The binder covers two helices of the target, DNA-binding protein KGY66_03395 from a Thermoplasmatota archaeon, and the loop joining them. All structures and outcomes here are computed, with predicted complexes judged at their interface, and none is measured.

Target sequence: MADEDELEELKKKKMQELKEKQGSEEVQEEAKQQMEAQKKAMLRKVMTPDARERLGRVRMARPQLAEQIESQIIALAQRGGTEGKIDDETLKKLLKKLSGQKKEINIKRR

Starting nanobody: DVQLQESGGGLVQAGGSLRLSCAASGSISDFLIVGWWRQAPGKEREFVARIIVEANIKLADSVKGRFTISIDSAENTLALQMNRLKPEDTAVYYCFAYFGVDYWGQGTQVTVSS

Computed backbone of the complex, before any changes:
Amino acid sequence: MADEDELEELKKKKMQELKEKQGSEEVQEEAKQQMEAQKKAMLRKVMTPDARERLGRVRMARPQLAEQIESQIIALAQRGGTEGKIDDETLKKLLKKLSGQKKEINIKRR
Amino acid sequence: DVQLQESGGGLVQAGGSLRLSCAASGSISDFLIVGWWRQAPGKEREFVARIIVEANIKLADSVKGRFTISIDSAENTLALQMNRLKPEDTAVYYCFAYFGVDYWGQGTQVTVSS
């Protein structure tokens, strides 16, 4: 009698833990998808097609550099005064400046 | 820590000129963005001019043809040449730089009298 009640309580606890875990994973996945869609939409607004094509090639070869560049482009776009799109020439110069860095940091002299 | 220091502000009559300078504790050319924003009393800070990666220059429509932004390599400074100044250009002018985080100067007052 006590064993049956204890088993039922364990089952309820286990079921609740699985339900909470599954729900948390679904929320996280949906949030990821929304963030990726927002990032993609932002890059289309602030980059020319030629620049996006180059970034795609960078993503194939060096995905971590591509993520770093995308974050910087979004940061640049969120600041005022960045009207117009980042063109391919500007992207090349950003890539050159950032590809020599192993660390995400401020100016080296300080 | 990067420090930015503006100079060159002051009082000038309408139609006159001023040249603002911004000195950085490091090399100006190492930033991804350098530029100038301004804030008039009671208004939000607004864009004036900037340079992305030493090449991509943009100016606000309200100052095109009157202001010029440049990097002075010999002095290691960011400059803003302001010509044909108008009373509506009166503001505190802030130097701005970006490399991963934002850096702002303390500002220099520009006052244009009629």
């Amino acid at each position: 009698m006590a064993d049956e009640d204890e088993l039922e309580e364990l089952k309820k606890k286990k079921m609740q833990e699985l339900k909470e875990k599954q729900g948390s994973e679904e929320v996280q996945e949906e949030a990821k998808q929304q963030m990726e869609a927002q990032k993609k939409a932002m890059l289309r607004k602030v980059m020319t097609p030629d620049a996006r094509e180059r970034l795609g090639r960078v993503r194939m070869a060096r995905p971590q550099l591509a993520e770093q560049i995308e974050s910087q482009i979004i940061a640049l776009a969120q600041r005022g005064g960045t009207e117009g799109k980042i063109d391919d020439e500007t992207l090349k110069k950003l890539l050159k400046k950032l590809s020599g860095q192993k660390k995400e940091i401020n100016i080296k002299r300080r | 820590d990067v420090q930015l220091q503006e100079s060159g502000g002051g009082l000038v009559q309408a139609g006159g000129s001023l040249r603002l300078s911004c000195a950085a504790s490091g090399s100006i050319s190492d930033f991804l963005i350098v530029g100038w924003w301004r804030q008039a009393p009671g208004k939000e800070r607004e864009f004036v001019a900037r340079i992305i990666v030493e090449a991509n220059i943009k100016l606000a429509d309200s100052v095109k043809g009157r202001f010029t932004i440049s990097i002075d390599s010999a002095e290691n400074t960011l400059a803003l040449q302001m010509n044909r100044l108008k009373p509506e250009d009166t503001a505190v002018y802030y130097c701005f730089a970006y490399f991963g985080v934002d850096y702002w100067g303390q500002g220099t007052q520009v006052t244009v009298s009629s």

Numbering runs sequentially along each chain, without an antibody scheme. On the target, the first helix presents Q72, L76 and R79, the loop spans G80 to D87, and the second helix presents T90, K93, L94, K97 and L98. Every mutation is in the binder, and each candidate is compared with the baseline, the best design so far.

## Candidate 1

Problem: What do D30→L in CDR1, R50→Q in CDR2, and Y98→I and D102→N in CDR3 do together?

Solution: The candidate ranks far worse, with no reliable pose. In the baseline, D30 touches target I107, R50 hydrogen-bonds to the backbone of target G81, Y98 hydrogen-bonds to target Q72, and D102 forms a salt bridge with target R79. Losing polar partners may explain the drop, but no mutation is isolated.

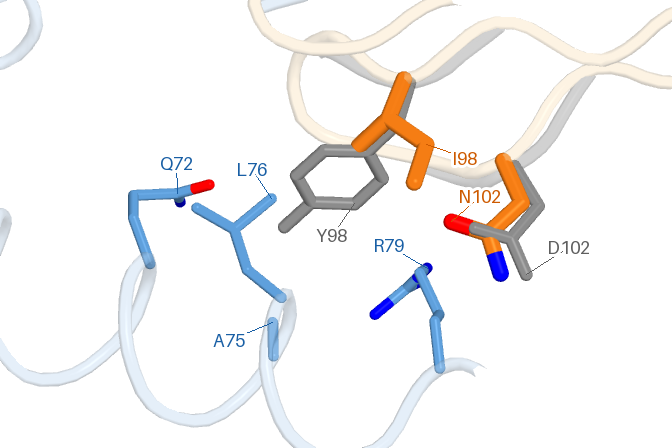
Y98→I and D102→N laid onto the baseline pose near target Q72, L76 and R79, with old side chains gray, new ones orange and target residues blue. Dashes in these pictures mark polar contacts in a single prediction; the text counts only contacts that most of the models share.

## Candidate 2

Problem: How does Y98→H fare alone?

Solution: Predicted binding is essentially unchanged, and the baseline stays. Histidine keeps the hydrogen bond to target Q72 but loses tyrosine's packing on target L76 and R79. The pose shifts, and new contacts from binder W37 and I52 may compensate.

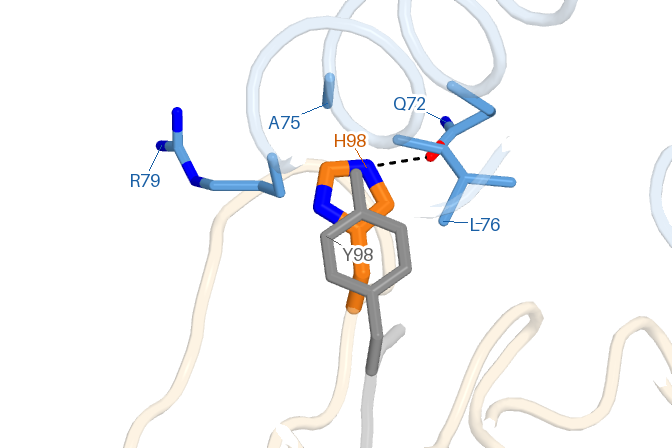
Y98→H beside target Q72, L76 and R79.

## Candidate 3

Problem: What follows from F96→Y and Y103→W in CDR3?

Solution: This pair ranks lower, and its placement is uncertain. F96 lies against target R79 in the baseline, while Y103 has no steady contact. Both side chains grow, but the contacts do not show which one matters.

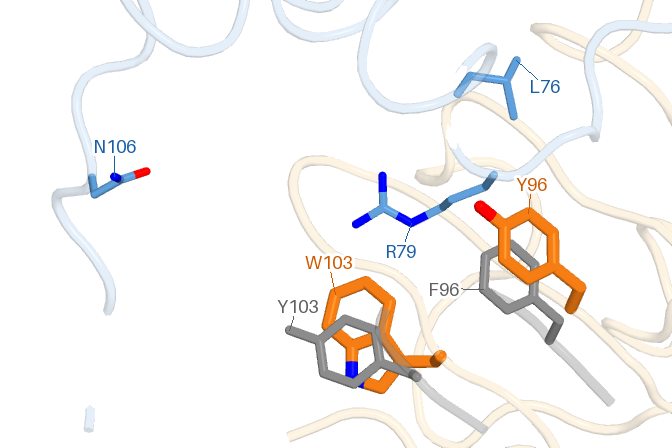
F96→Y and Y103→W with target L76, R79 and N106.

## Candidate 4

Problem: What is the effect of A55→V in CDR2?

Solution: It ranks better, and V55 enters the baseline. Both residues pack on target K93. Valine probably offers more nonpolar surface to the lysine's hydrocarbon stem.

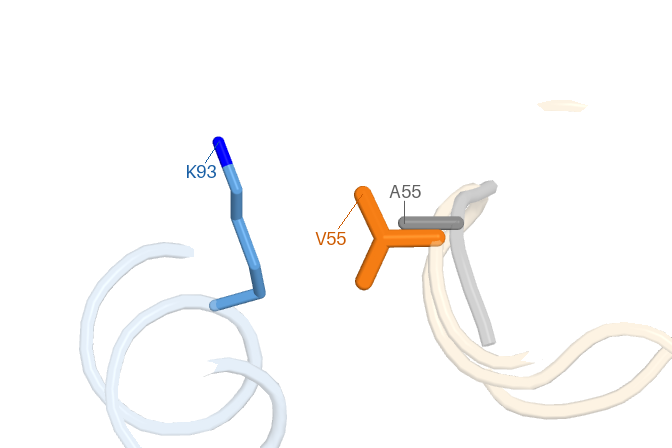
A55→V beside target K93.

## Candidate 5

Problem: What happens with D102→Y in CDR3?

Solution: Predicted binding is sharply reduced, and no dependable pose emerges. Tyrosine cannot replace the aspartate's salt bridge with target R79, suggesting that a small acidic side chain matters here.

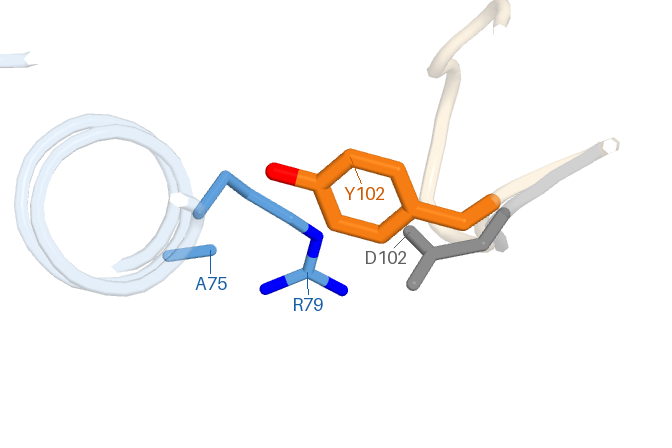
D102→Y laid onto the baseline pose near target A75 and R79.

## Candidate 6

Problem: How does N56→R in CDR2 compare?

Solution: It ranks far lower and cannot be placed with confidence. N56 packs against target T90 and hydrogen-bonds to it. Arginine may be too long for this close polar contact, and it brings positive charge toward target K85.

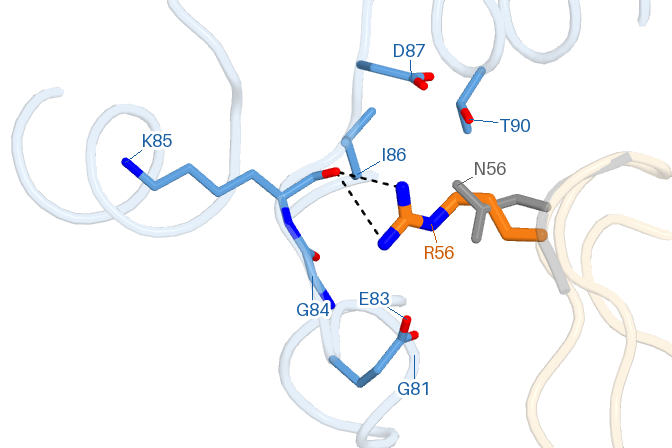
N56→R near target K85, I86, D87 and T90.

## Candidate 7

Problem: What comes of S29→F and F31→D in CDR1, with I52→Y and E54→W in CDR2?

Solution: The combination ranks far worse, leaving the pose unresolved. In the baseline, S29 makes a backbone hydrogen bond to target K97, F31 and E54 graze that lysine, and I52 brushes target L76 and T90. The added aromatic bulk may crowd the second helix.

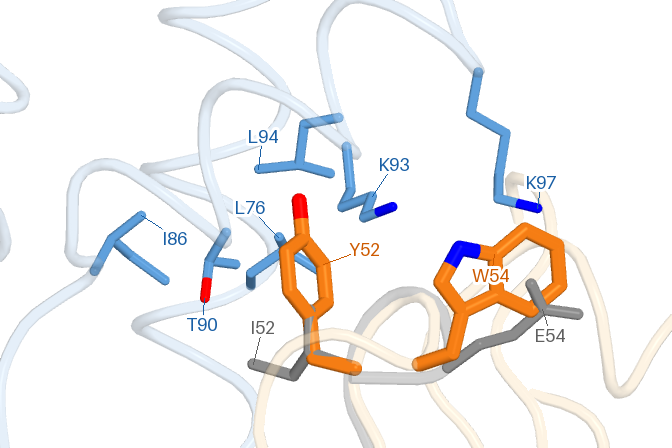
I52→Y and E54→W laid onto the baseline pose near target L76, T90, L94 and K97.

## Candidate 8

Problem: How do L32→Y and I33→E in CDR1 fare alongside N56→Q and Y98→K?

Solution: Predicted binding is greatly reduced, with no trustworthy pose. The old residues span the site: L32 meets target Q72 and K97, I33 and Y98 meet target L76 and R79, and N56 bonds to target T90. K98 could repel that arginine, though the cause cannot be singled out.

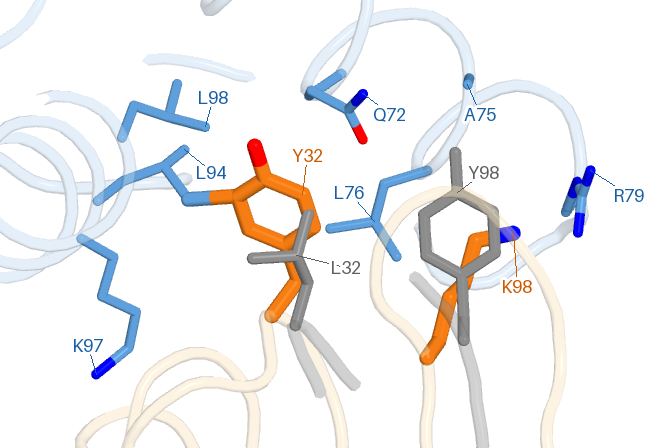
L32→Y and Y98→K among target Q72, L76, R79 and K97.

## Candidate 9

Problem: What do F31→L and I33→E do as a pair?

Solution: Predicted binding is improved, and both carry forward. E33 keeps isoleucine's packing on target L76 and adds a salt bridge to target R79, while L31, like F31, only grazes target K97. Binder L32 gains contact with target L98, and binder E54 pairs with target K97. Charge matching is a plausible reason, although neither mutation is tested alone. Evidently E33 can work outside candidate 8's combination.

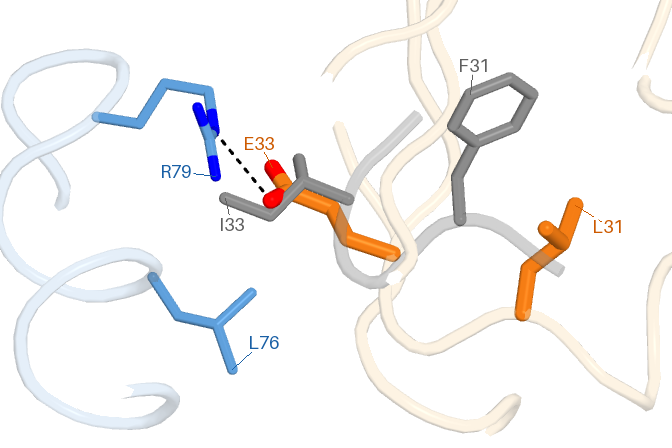
I33→E and F31→L with target L76 and R79.

## Candidate 10

Problem: What results from L31→Y, L32→D, I52→V and E54→G?

Solution: The candidate ranks much lower and has no convincing pose. D32 puts a charge where leucine packs on target Q72, K97 and L98, and G54 removes the salt bridge to target K97. Either could be costly, as could shortening I52 beside target L76 or enlarging L31.

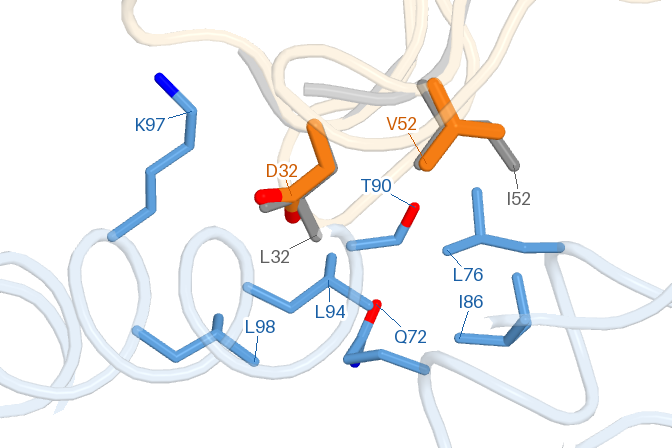
L32→D and I52→V laid onto the baseline pose near target Q72, L76, K97 and L98.

## Candidate 11

Problem: Where do Y98→G and D102→K place the design?

Solution: Far lower in the ranking. Glycine gives up tyrosine's contacts with target Q72, L76 and R79. K102 still touches target R79, but a like charge replaces the salt bridge. Binder L32 and E33 also lose packing, suggesting a looser hold on the first helix.

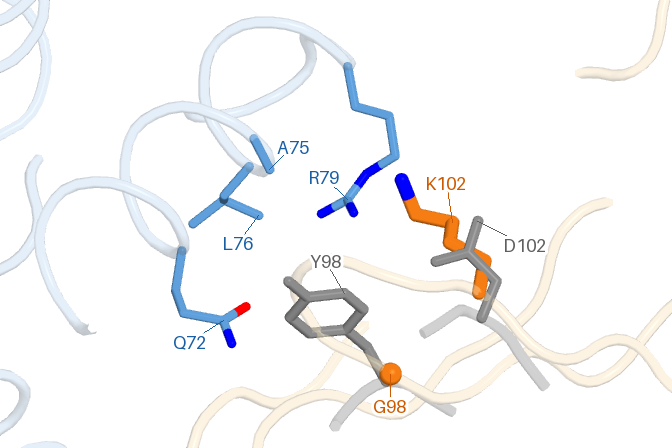
Y98→G and D102→K beside target Q72, L76 and R79.

## Candidate 12

Problem: What does V53→G in CDR2 change?

Solution: The design ranks higher, and G53 joins the baseline. Valine packs on target T90, K93, L94 and K97, whereas glycine makes only glancing contact. Its neighbors gain: binder L31 makes a backbone hydrogen bond to target K97, E54 packs on that lysine, and I52 reaches target L94. Removing the side chain probably lets both loops settle closer to the helix.

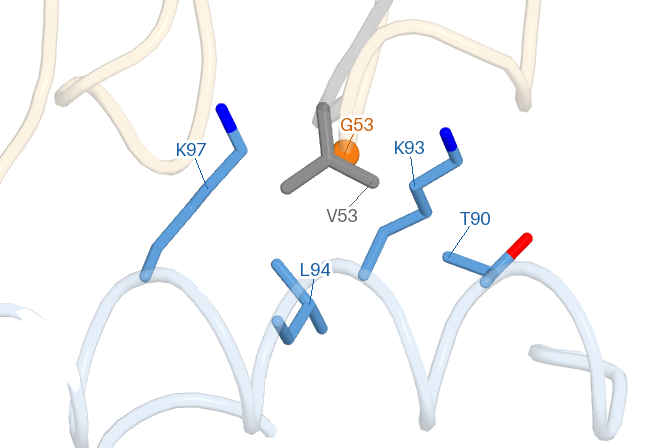
V53→G facing target T90, K93, L94 and K97.

## Candidate 13

Problem: What is the joint effect of S29→D, E54→D, K58→N in CDR2 and F99→N in CDR3?

Solution: Together they rank better, and all enter the baseline. D29 keeps the backbone hydrogen bond to target K97, and D54 keeps the salt bridge. N58 touches target G81 where lysine touched target E83, while N99 gives up phenylalanine's packing on target L98 and Q101. A more negative binder may suit this basic surface, but the credit cannot be divided.

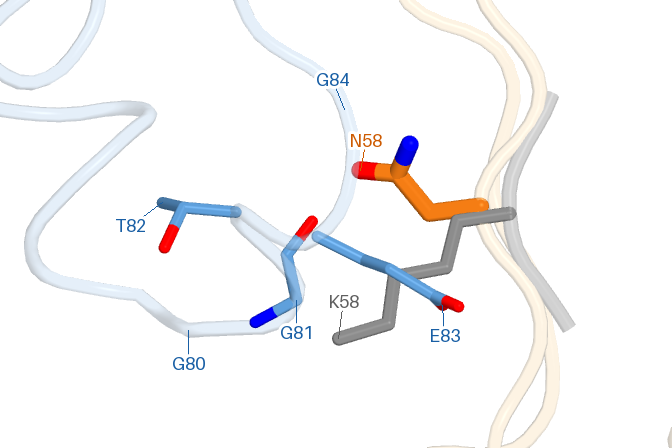
K58→N beside target G80, G81 and E83.

## Candidate 14

Problem: How does Y98→E compare?

Solution: It ranks worse. Glutamate forms a salt bridge with target R79 but loses the hydrogen bond to target Q72 and the ring's packing along the first helix. With binder E33 and D102 already paired to that arginine, another acid probably adds too little in return.

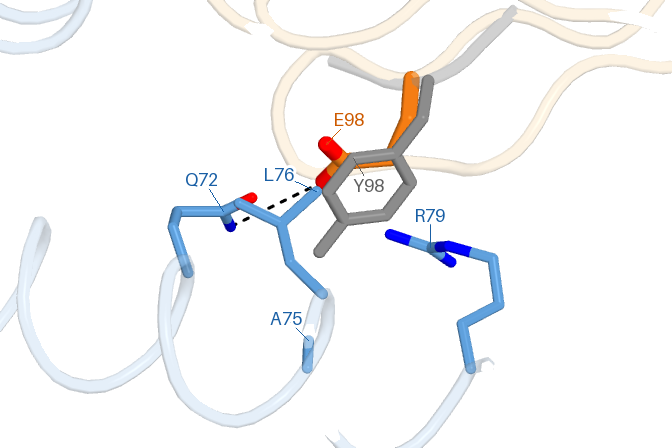
Y98→E near target Q72, L76 and R79.

## Candidate 15

Problem: What happens when E33→F is combined with G53→V?

Solution: Predicted binding is strongly reduced. F33 packs on target L76 but loses the salt bridge to target R79. V53 again lies against the second helix, and binder D54 loses its pairing with target K97. Lost charge pairs and renewed crowding may both contribute.

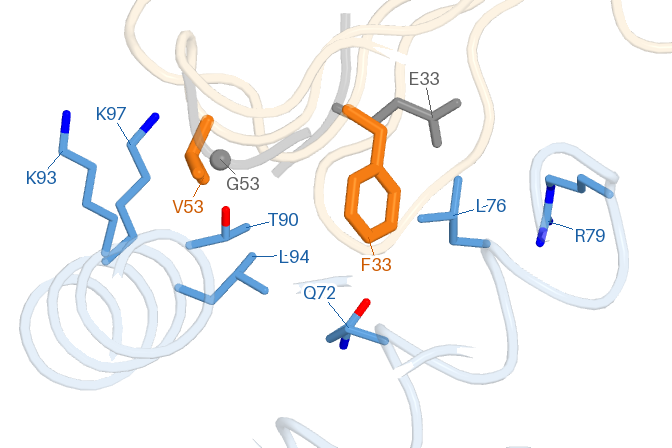
G53→V and E33→F with target L76, R79, L94 and K97.

## Candidate 16

Problem: What does E33→P do alone?

Solution: This candidate ranks far worse. Proline still touches target L76 but has no charge for target R79. Binder D29 and L31 also lose their backbone hydrogen bonds to target K97, so the rigid ring may reshape CDR1.

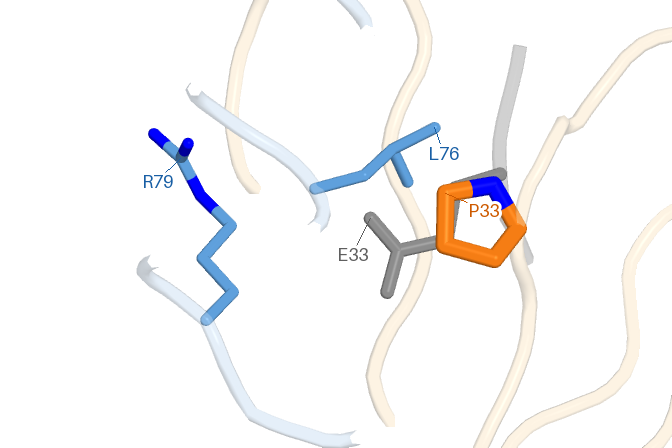
E33→P beside target L76 and R79.

## Candidate 17

Problem: How do D29→G, E33→S, D54→Q and Y98→W fare together?

Solution: They rank far lower. G29 keeps its backbone bond, but S33 and Q54 lose the salt bridges to target R79 and K97. W98 packs broadly on the first helix without tyrosine's hydrogen bond to target Q72. Nonpolar contact apparently fails to offset the polar losses.

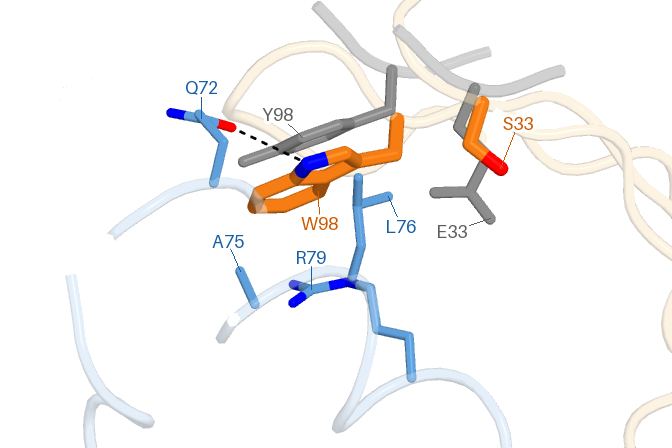
Y98→W and E33→S near target Q72, A75, L76 and R79.

## Candidate 18

Problem: What follows from L31→I and G53→S?

Solution: Predicted binding is much reduced. I31 keeps its backbone bond to target K97, and S53 now packs on target L94. However, binder D29 loses its bond to target K97, and L32 leaves target L98. Even serine may be too large at 53, though the branched I31 could also disturb the fit.

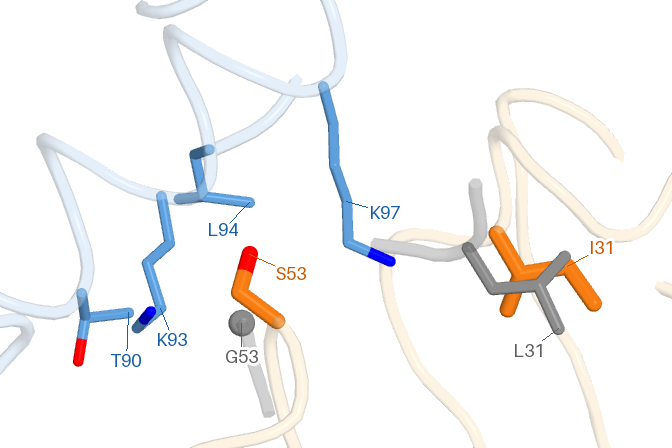
G53→S and L31→I with target K93, L94 and K97.

## Candidate 19

Problem: What is the result of L32→R with N99→S?

Solution: The pair ranks far worse. R32 retains leucine's packing partners and adds hydrogen bonds to target Q72 and Q101, while S99, like N99, only skims target Q101. Binder Y98 loses its bond to target Q72 and its packing on target L76. Arginine may displace it while bringing positive charge near target K97.

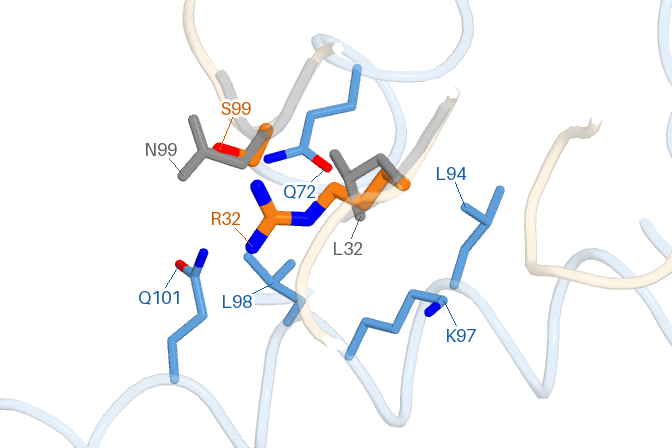
L32→R and N99→S among target Q72, L94, K97, L98 and Q101.

## What this target favors

Candidate 13 is the best design overall and ranks far better than the start, with a confidently predicted interface. It carries S29→D, F31→L, I33→E, V53→G, E54→D, A55→V, K58→N and F99→N.

Final sequence: DVQLQESGGGLVQAGGSLRLSCAASGSIDDLLEVGWWRQAPGKEREFVARIIGDVNINLADSVKGRFTISIDSAENTLALQMNRLKPEDTAVYYCFAYNGVDYWGQGTQVTVSS

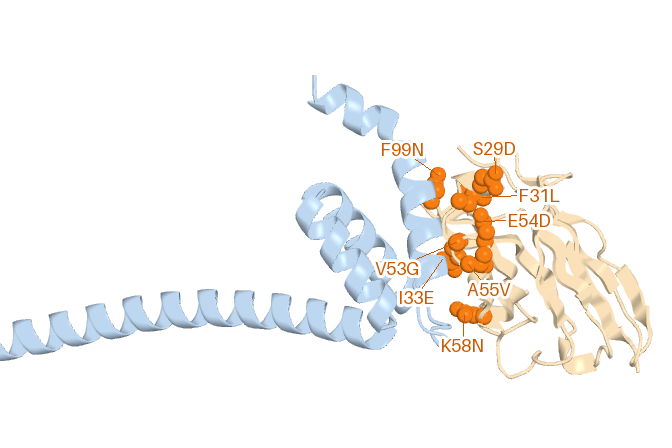
The final complex, with the target pale blue, the binder pale orange and side chains that differ from the start as orange spheres.

On the first helix, the predictions favor acids at binder 33 and 102 to pair with target R79, with F96 packed against it. Tyrosine at binder 98 combines packing with a hydrogen bond to target Q72, and histidine ranks about the same. Binder L32 spans the helices, touching target Q72, L94 and L98.

On the second helix, they favor an acid at binder 54 and a CDR1 backbone close enough to hydrogen-bond to target K97. Glycine at binder 53 appears to allow that approach, with valine at 55 against target K93 and asparagine at 56 bonded to target T90. Binder R50, retained throughout the baselines, bonds to the target backbone at L76 and G80.

The predictions disfavor proline at binder 33, arginine at 56, glutamate at 98 and tyrosine at 102. Combined mutations also suggest avoiding charge at 32, a side chain at 53 and the loss of acids facing target R79 and K97. A new contact appears useful only when the interactions around it survive.